# Fitting a minibinder to a bacterial TIR domain

The surface covered by the binder lay on a TIR domain protein from *Stratiformator vulcanicus*. It comprised a helix bearing both hydrophobic and charged side chains, a neighbouring strand tyrosine, and the loops around them.

Target sequence: MPRPTSRKRKKSGQEDDAEFRVFVSHATYDKFLAKVICEKIEACHENATTFRDDRDINGGDVIPEAIRDAIKQCHEFCVIMTPESAERPWVHYEMGMADMRDDVQIVPFFYHAEPNNLPAFVTRRRGYQLDEIDDYLEDLVGRIERKIT

Starting minibinder, 93 residues: DEEDEEDDEDYRMALRAMYRVASRGAEKGINLVLGPDGDIREGSEENVDYSKVDNERILASMTQEQKQRFVLQLYFAARKYGLEEDLYEVNRR

Folding the sequences together gives this model.
Amino acid sequence: MPRPTSRKRKKSGQEDDAEFRVFVSHATYDKFLAKVICEKIEACHENATTFRDDRDINGGDVIPEAIRDAIKQCHEFCVIMTPESAERPWVHYEMGMADMRDDVQIVPFFYHAEPNNLPAFVTRRRGYQLDEIDDYLEDLVGRIERKIT
Amino acid sequence: DEEDEEDDEDYRMALRAMYRVASRGAEKGINLVLGPDGDIREGSEENVDYSKVDNERILASMTQEQKQRFVLQLYFAARKYGLEEDLYEVNRR
Repeated sequence: MPRPTSRKRKKSGQEDDAEFRVFVSHATYDKFLAKVICEKIEACHENATTFRDDRDINGGDVIPEAIRDAIKQCHEFCVIMTPESAERPWVHYEMGMADMRDDVQIVPFFYHAEPNNLPAFVTRRRGYQLDEIDDYLEDLVGRIERKIT
Repeated sequence: DEEDEEDDEDYRMALRAMYRVASRGAEKGINLVLGPDGDIREGSEENVDYSKVDNERILASMTQEQKQRFVLQLYFAARKYGLEEDLYEVNRR
């Protein structure tokens, strides 16, 4: 069997109740930024797990069921809003799926993105500039602890 | 170990992005220097030839936290010096 993965190890028998799942939506061009954000999220609390789609999605492609399921099951939906992702219909599609849920926290991270191009359901959310990532992580820990309490 | 190699490849891509951003900055008189702590600073040295730097050795010398800091500092430095467009041109390659 391969070595234990770098993915957060699942907790025995309690993963669905205690797990806090964060979906991270990003453009392919932002993948190493997204990697760092995911690593920091997973390090901030033992119950935090992340899912991100690293695939290069062409226009017209069908979104895989696994991605739809991850968005449906997440407790928090982060979107990295950059010049690349702000213009990608695929990222907006994922945001739309998350926005249909009443019970998910949607969190935009902004880097060099034009506000005029952002949909209203993004701009009405509590967002963070990229240099506020530590503030986000502190707020996230609070949300996780309220959920498991 | 496959996941460790994939993680390292992403940070190697970030190093290549750093080289191109630094090269573009130098054309504008901005000398960006990556420190062993993962910080990126404007250096007093005129030019750093990143083509002669062993990227594998740089990555091997960094902790995971320093690698994370490096990636964020790359984005922050690009914003500070108006090099965001050059950062994204490198990401497309």

All structures and binding outcomes here were computed predictions rather than measurements. Each variant was built from, and compared with, the best design so far, called the reference. Residues belong to the binder unless labelled as the target's.

## p.Glu3Arg, p.Leu72Gln and p.Tyr75Trp

Glu3 only grazed target Pro4. In helix 3, Leu72 packed against target Val36, Lys40 and Leu130, while Tyr75 lay against target Phe32, Leu33, Tyr111 and Leu130 and made a backbone hydrogen bond with that tyrosine.

Given these substitutions, the binder was predicted to bind far worse. It could not be placed reliably on the target. A polar glutamine and a bulkier tryptophan may both have fitted the hydrophobic patch poorly.

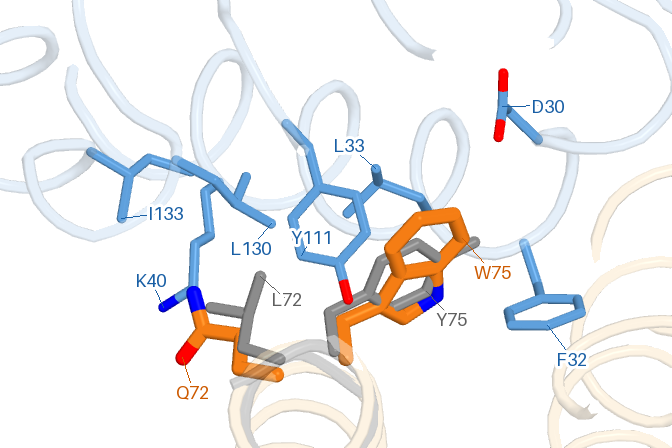
p.Tyr75Trp and p.Leu72Gln, overlaid on the reference pose near target Phe32, Leu33, Lys40 and Tyr111, with old side chains gray, new ones orange and target residues blue. Only one of the repeated predictions is pictured each time, with dashes for its possible hydrogen bonds; a bond that most other predictions lack is treated as absent in the text.

## p.Tyr75Ile and p.Arg92Tyr

Tyr75 spanned the hydrophobic patch, and Arg92, in the terminal loop, packed on target Tyr29 and formed a salt bridge with target Glu84.

The pair greatly loosened the predicted grip. Ile75 no longer reached target Leu130, Tyr92 touched target Thr28 instead of its former partners, and the pose shifted. Isoleucine was probably too short, though its effect was not isolated.

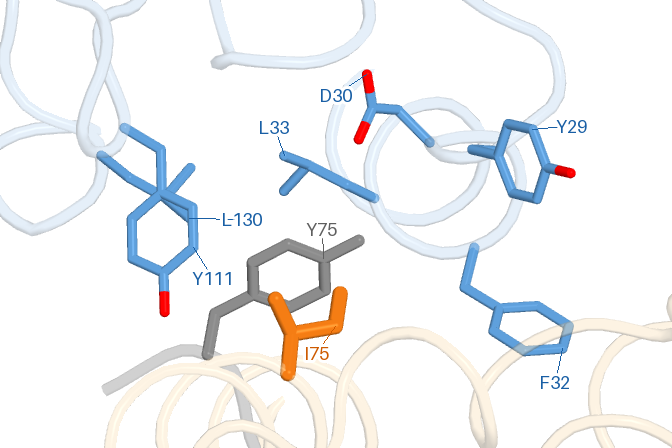
p.Tyr75Ile beside target Phe32, Leu33, Tyr111 and Leu130.

## p.Leu74Glu, p.Tyr75Arg and p.Tyr88Glu

Leu74 had no steady target contact, unlike its neighbour Tyr75. Tyr88, in the terminal loop, hydrogen-bonded to target Asp30 and packed on target Thr82, Pro83, Glu84 and Tyr111.

Against the reference, this variant was expected to bind much more weakly. No dependable pose emerged. Replacing two well-packed rings with charged groups plausibly sacrificed packing and brought an acid near the target's own acids.

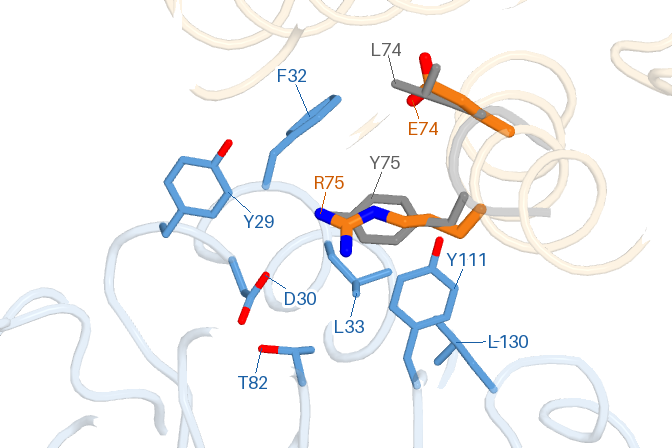
p.Tyr75Arg and p.Leu74Glu near target Phe32, Leu33 and Tyr111.

## p.Asp7Tyr, p.Ala14Gly and p.Tyr88Arg

In helix 1, Asp7 formed a salt bridge with target Lys35 and Ala14 packed on target Phe32. Tyr88 rested by target Pro83 and Tyr111.

Once these substitutions were introduced, the design became a weaker predicted binder. Tyr7 packed on target Lys35 and Glu39 without a salt bridge, and Gly14 scarcely reached target Phe32. Arg88 paired with target Glu84 but lost the ring's packing. The new charge pair apparently could not offset these losses.

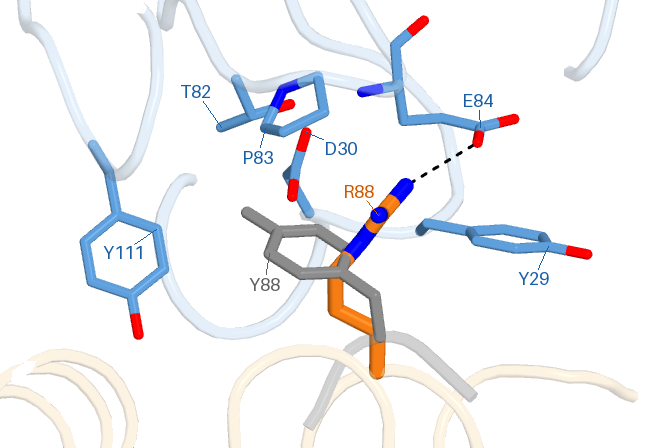
p.Tyr88Arg beside target Asp30, Pro83, Glu84 and Tyr111.

## p.Asp10Glu and p.Arg79Lys

Asp10, in helix 1, formed a salt bridge with target Lys35. Arg79, in helix 3, packed on target Tyr111.

With both substitutions, the binder was predicted to bind better, and the variant became the reference. Lys79 kept the packing, while Glu10 bridged both target Lys35 and Arg52. Its extra methylene probably supplied the reach, outweighing its closeness to target Asp54 and the loss of Asp7's salt bridge, though Lys79 may also have contributed.

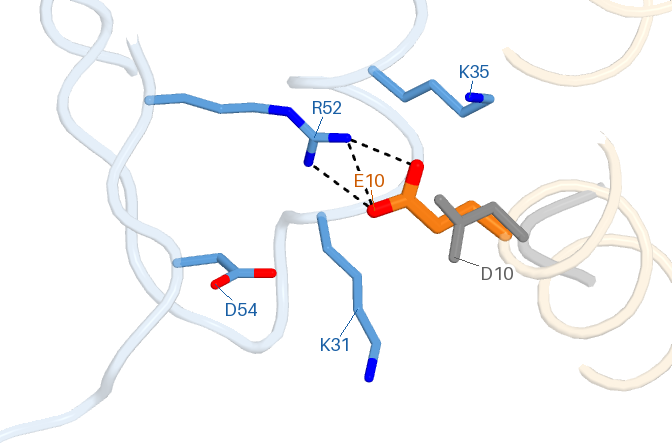
p.Asp10Glu among target Lys35, Arg52 and Asp54.

## p.Leu72Lys and p.Arg92Ile

Leu72 covered target Val36, Lys40 and Leu130, and Arg92 engaged target Tyr29 and Glu84.

The modelled grip was severely loosened, leaving no trustworthy pose. Lysine would have put charge on a hydrophobic surface beside target Lys40, a plausible cause, although the salt bridge at position 92 was removed too.

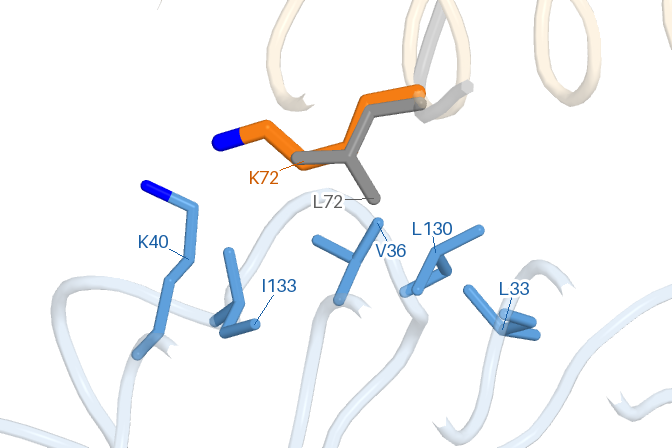
p.Leu72Lys, overlaid on the reference pose near target Val36, Lys40 and Leu130.

## p.Glu10Lys and p.Phe76Ile

Glu10 paired with target Lys35 and Arg52. Phe76, in helix 3, packed on target Leu130 and Asp131.

Compared with the reference, the variant was computed to bind far more weakly. Lys10 found target Glu39 but sat near the like charge of target Lys35, and Ile76 lost target Leu130. Tyr11 and Ala14 also lost contacts, suggesting that the charge reversal disturbed helix 1.

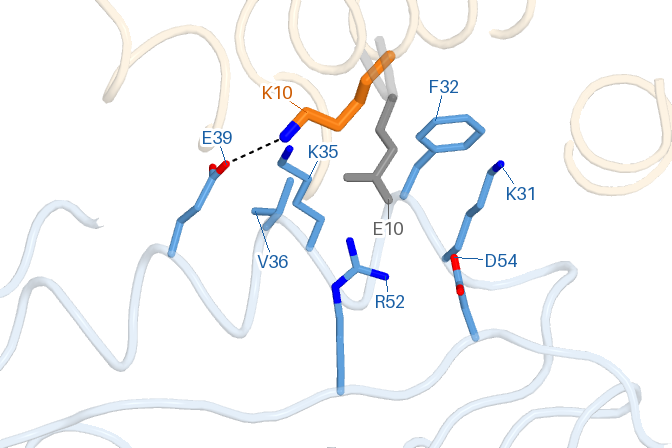
p.Glu10Lys among target Lys35, Glu39 and Arg52.

## p.Glu10Lys and p.Lys79Met

Here the substitution of the doubly bridging Glu10 was paired with one at Lys79, which lay on target Tyr111.

With these in place, the design became a much weaker predicted binder. Met79 preserved the packing, whereas Lys10 made no salt bridge and approached target Arg52. The two lysine variants together pointed to repulsion at position 10.

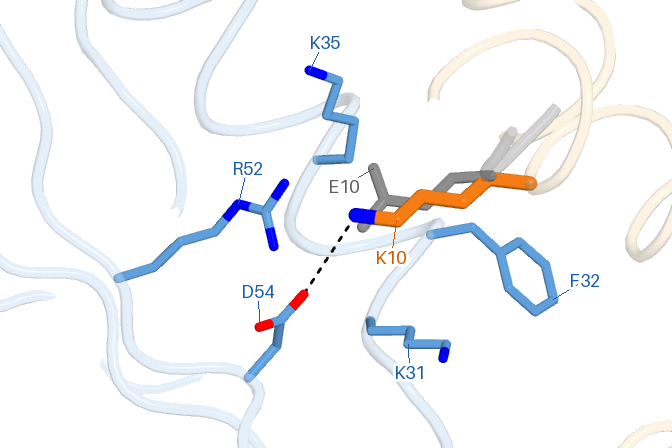
p.Glu10Lys near target Lys35, Arg52 and Asp54.

## p.Glu84Met and p.Arg92Leu

The binder's Glu84, in helix 4, packed on target Tyr111 and His112 and hydrogen-bonded to the latter. Arg92 lay on target Tyr29 and paired with the target's Glu84.

Given both substitutions, the binder was expected to bind about as before, and the reference was retained. Met84 and Leu92 kept the packing without the polar bonds, which therefore seemed dispensable. This also cast suspicion on positions 75 and 72 in the earlier variants that replaced Arg92.

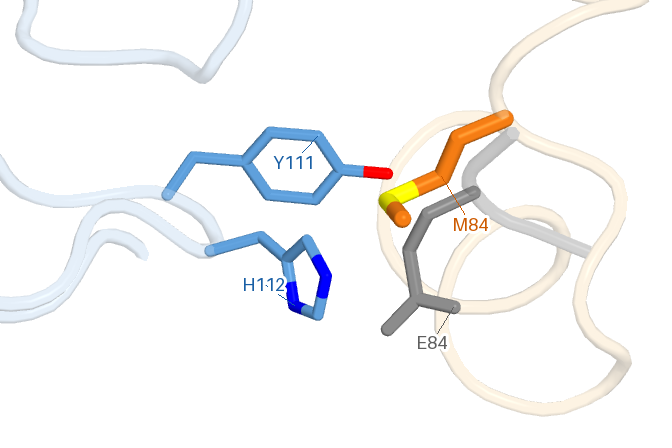
p.Glu84Met against target Tyr111 and His112.

## p.Glu10Gln and p.Tyr88His

Glu10 held its salt bridges to target Lys35 and Arg52, and Tyr88 its contacts from target Asp30 to Tyr111.

These changes loosened the predicted grip sharply. Gln10 packed on target Lys31 and Lys35 but could form no salt bridge, and His88 merely brushed target Pro83. Similar shapes seemingly could not replace the charge at one site or the larger, less polar ring at the other.

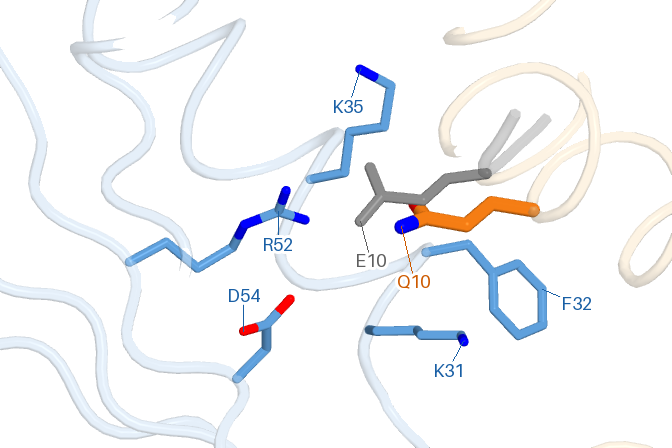
p.Glu10Gln near target Lys31, Lys35 and Arg52.

## p.Gln64His and p.Tyr88Phe

Gln64, in helix 3, hydrogen-bonded to target Glu39, as Tyr88 did to target Asp30.

Relative to the reference, this variant was predicted to bind more tightly, and it took over that role. His64 kept its hydrogen bond. Phe88 gave up the bond to target Asp30 but still packed on target Thr82, Pro83, Glu84 and Tyr111, so the ring appeared to matter more than the hydroxyl. Asp7 also regained its salt bridge with target Lys35. Neither substitution could be credited alone.

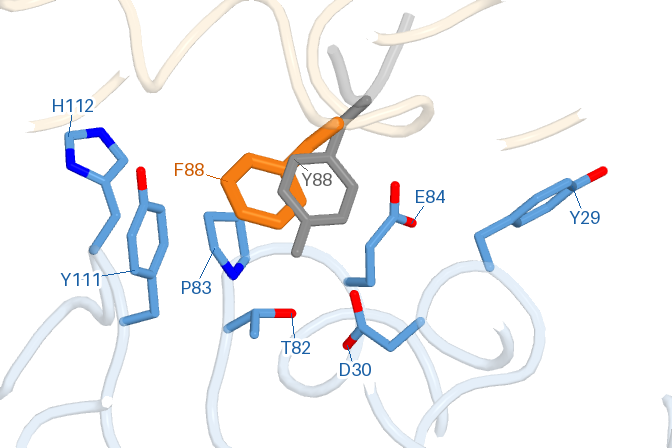
p.Tyr88Phe among target Asp30, Thr82, Pro83 and Tyr111.

## p.Phe76Val and p.Glu84Val

Phe76 packed on target Leu130 and Asp131, and the binder's Glu84 on target Tyr111 and His112.

Once both valines were introduced, the design became a weaker binder in the model. Val84 kept its packing, but Val76 lost steady contact, and nearby Lys79 lost the bonds it had by then formed with target Tyr111 and Asp131. Shortening residue 76 was the likelier cause.

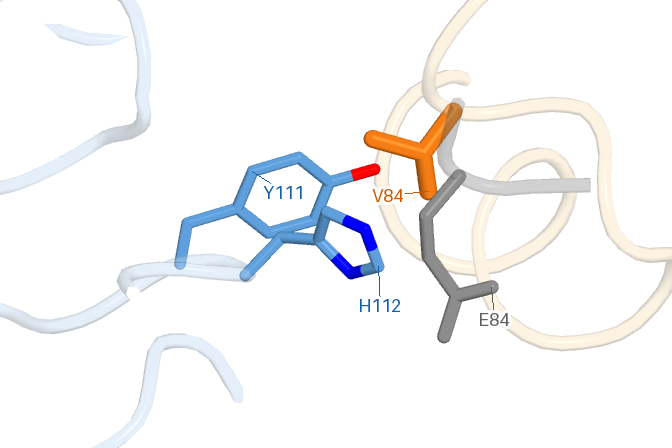
p.Glu84Val against target Tyr111 and His112.

## p.Glu10Leu, p.Phe76Lys and p.Glu89Ala

Glu10 now packed on target Lys31, Phe32 and Lys35 and paired with target Arg52. Phe76 covered target Leu130 and Asp131, while Glu89 touched target Tyr29 and made a backbone hydrogen bond with target Glu84.

Given all three, the binder was predicted to bind worse. Ala89 kept its contacts, Leu10 kept only the packing, and Lys76 made no lasting contact despite the nearby target acid. The lost salt bridge and lost ring probably shared responsibility.

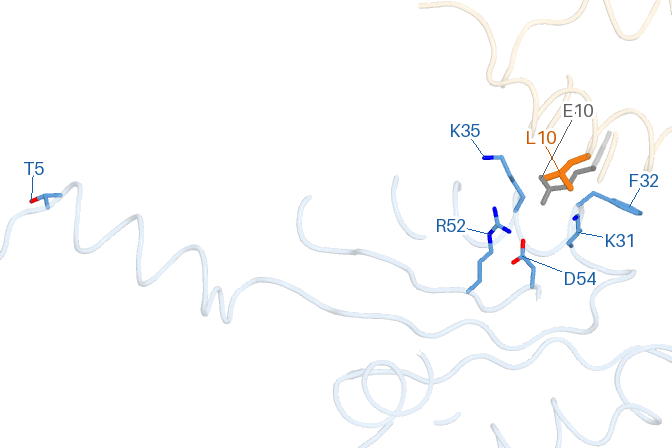
p.Glu10Leu beside target Lys31, Phe32, Lys35 and Arg52.

## p.Tyr11Asp, p.Gln66Asn and p.Glu85Asp

Tyr11 packed on target Lys35, and Gln66 had no steady target contact. Glu85, in helix 4, both packed on and hydrogen-bonded to target His112.

The computed grip was tightened, and this variant became the reference. Asp11 and Asn66 made no steady target contacts, Asp85 kept only the hydrogen bond, and Ala17 gained packing on target Phe32. These contacts did not clearly explain the improvement.

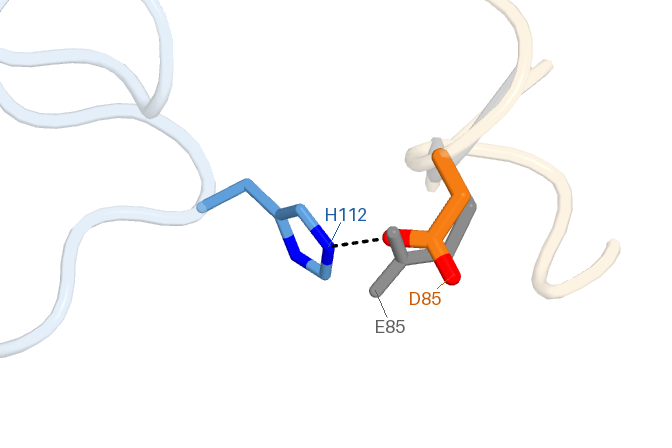
p.Glu85Asp beside target His112.

## p.Ala60Ser and p.Asn91Pro

Ala60, in helix 2, lay outside the interface, and Asn91 by now only skimmed target Pro83.

Variant and reference were predicted to bind about equally, so the reference stood. Neither new residue held a target contact, consistent with both positions being peripheral.

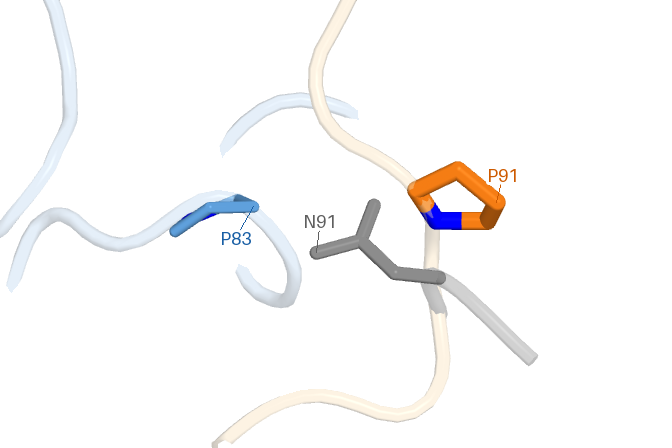
p.Asn91Pro near target Pro83.

## The resulting design

The best design carried p.Asp10Glu, p.Tyr11Asp, p.Gln64His, p.Gln66Asn, p.Arg79Lys, p.Glu85Asp and p.Tyr88Phe. It was predicted to bind far better than the starting design, with a confidently modelled interface.

Final sequence: DEEDEEDDEEDRMALRAMYRVASRGAEKGINLVLGPDGDIREGSEENVDYSKVDNERILASMTHENKQRFVLQLYFAAKKYGLEDDLFEVNRR

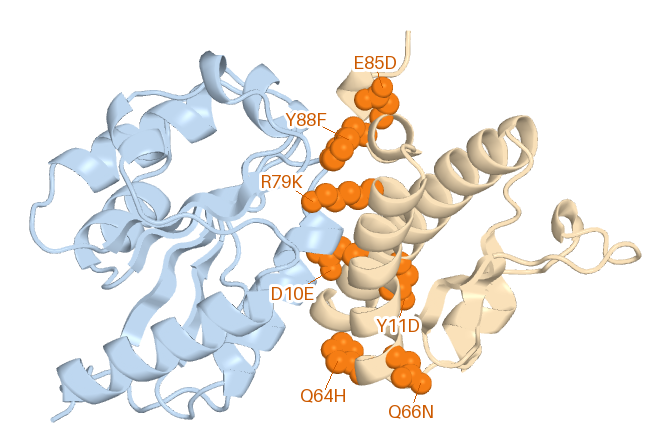
The final complex, with the target pale blue, the binder pale orange and side chains that differ from the start as orange spheres.

## What the predictions favored

Because substitutions always came in groups, these preferences were inferences. The predictions favored a hydrophobic centre on helix 3: Leu72 on target Val36 and Lys40, Tyr75 across target Phe32, Leu33, Tyr111 and Leu130, and Phe76 on target Leu130 and Asp131. Phenylalanine at 88 extended this packing to target Pro83. On helix 1, they favored glutamate at 10, long enough to pair with both target Lys35 and Arg52, with acids at 6, 7 and 9 also meeting the target's basic side chains. Positions 84 and 92 tolerated hydrophobic replacements that preserved packing.

The changes to avoid were polar or charged residues at 72, resizing or charging the ring at 75, replacing the ring at 76 with a short or charged side chain, charged or smaller polar residues at 88, and neutralizing or reversing the charge at 10.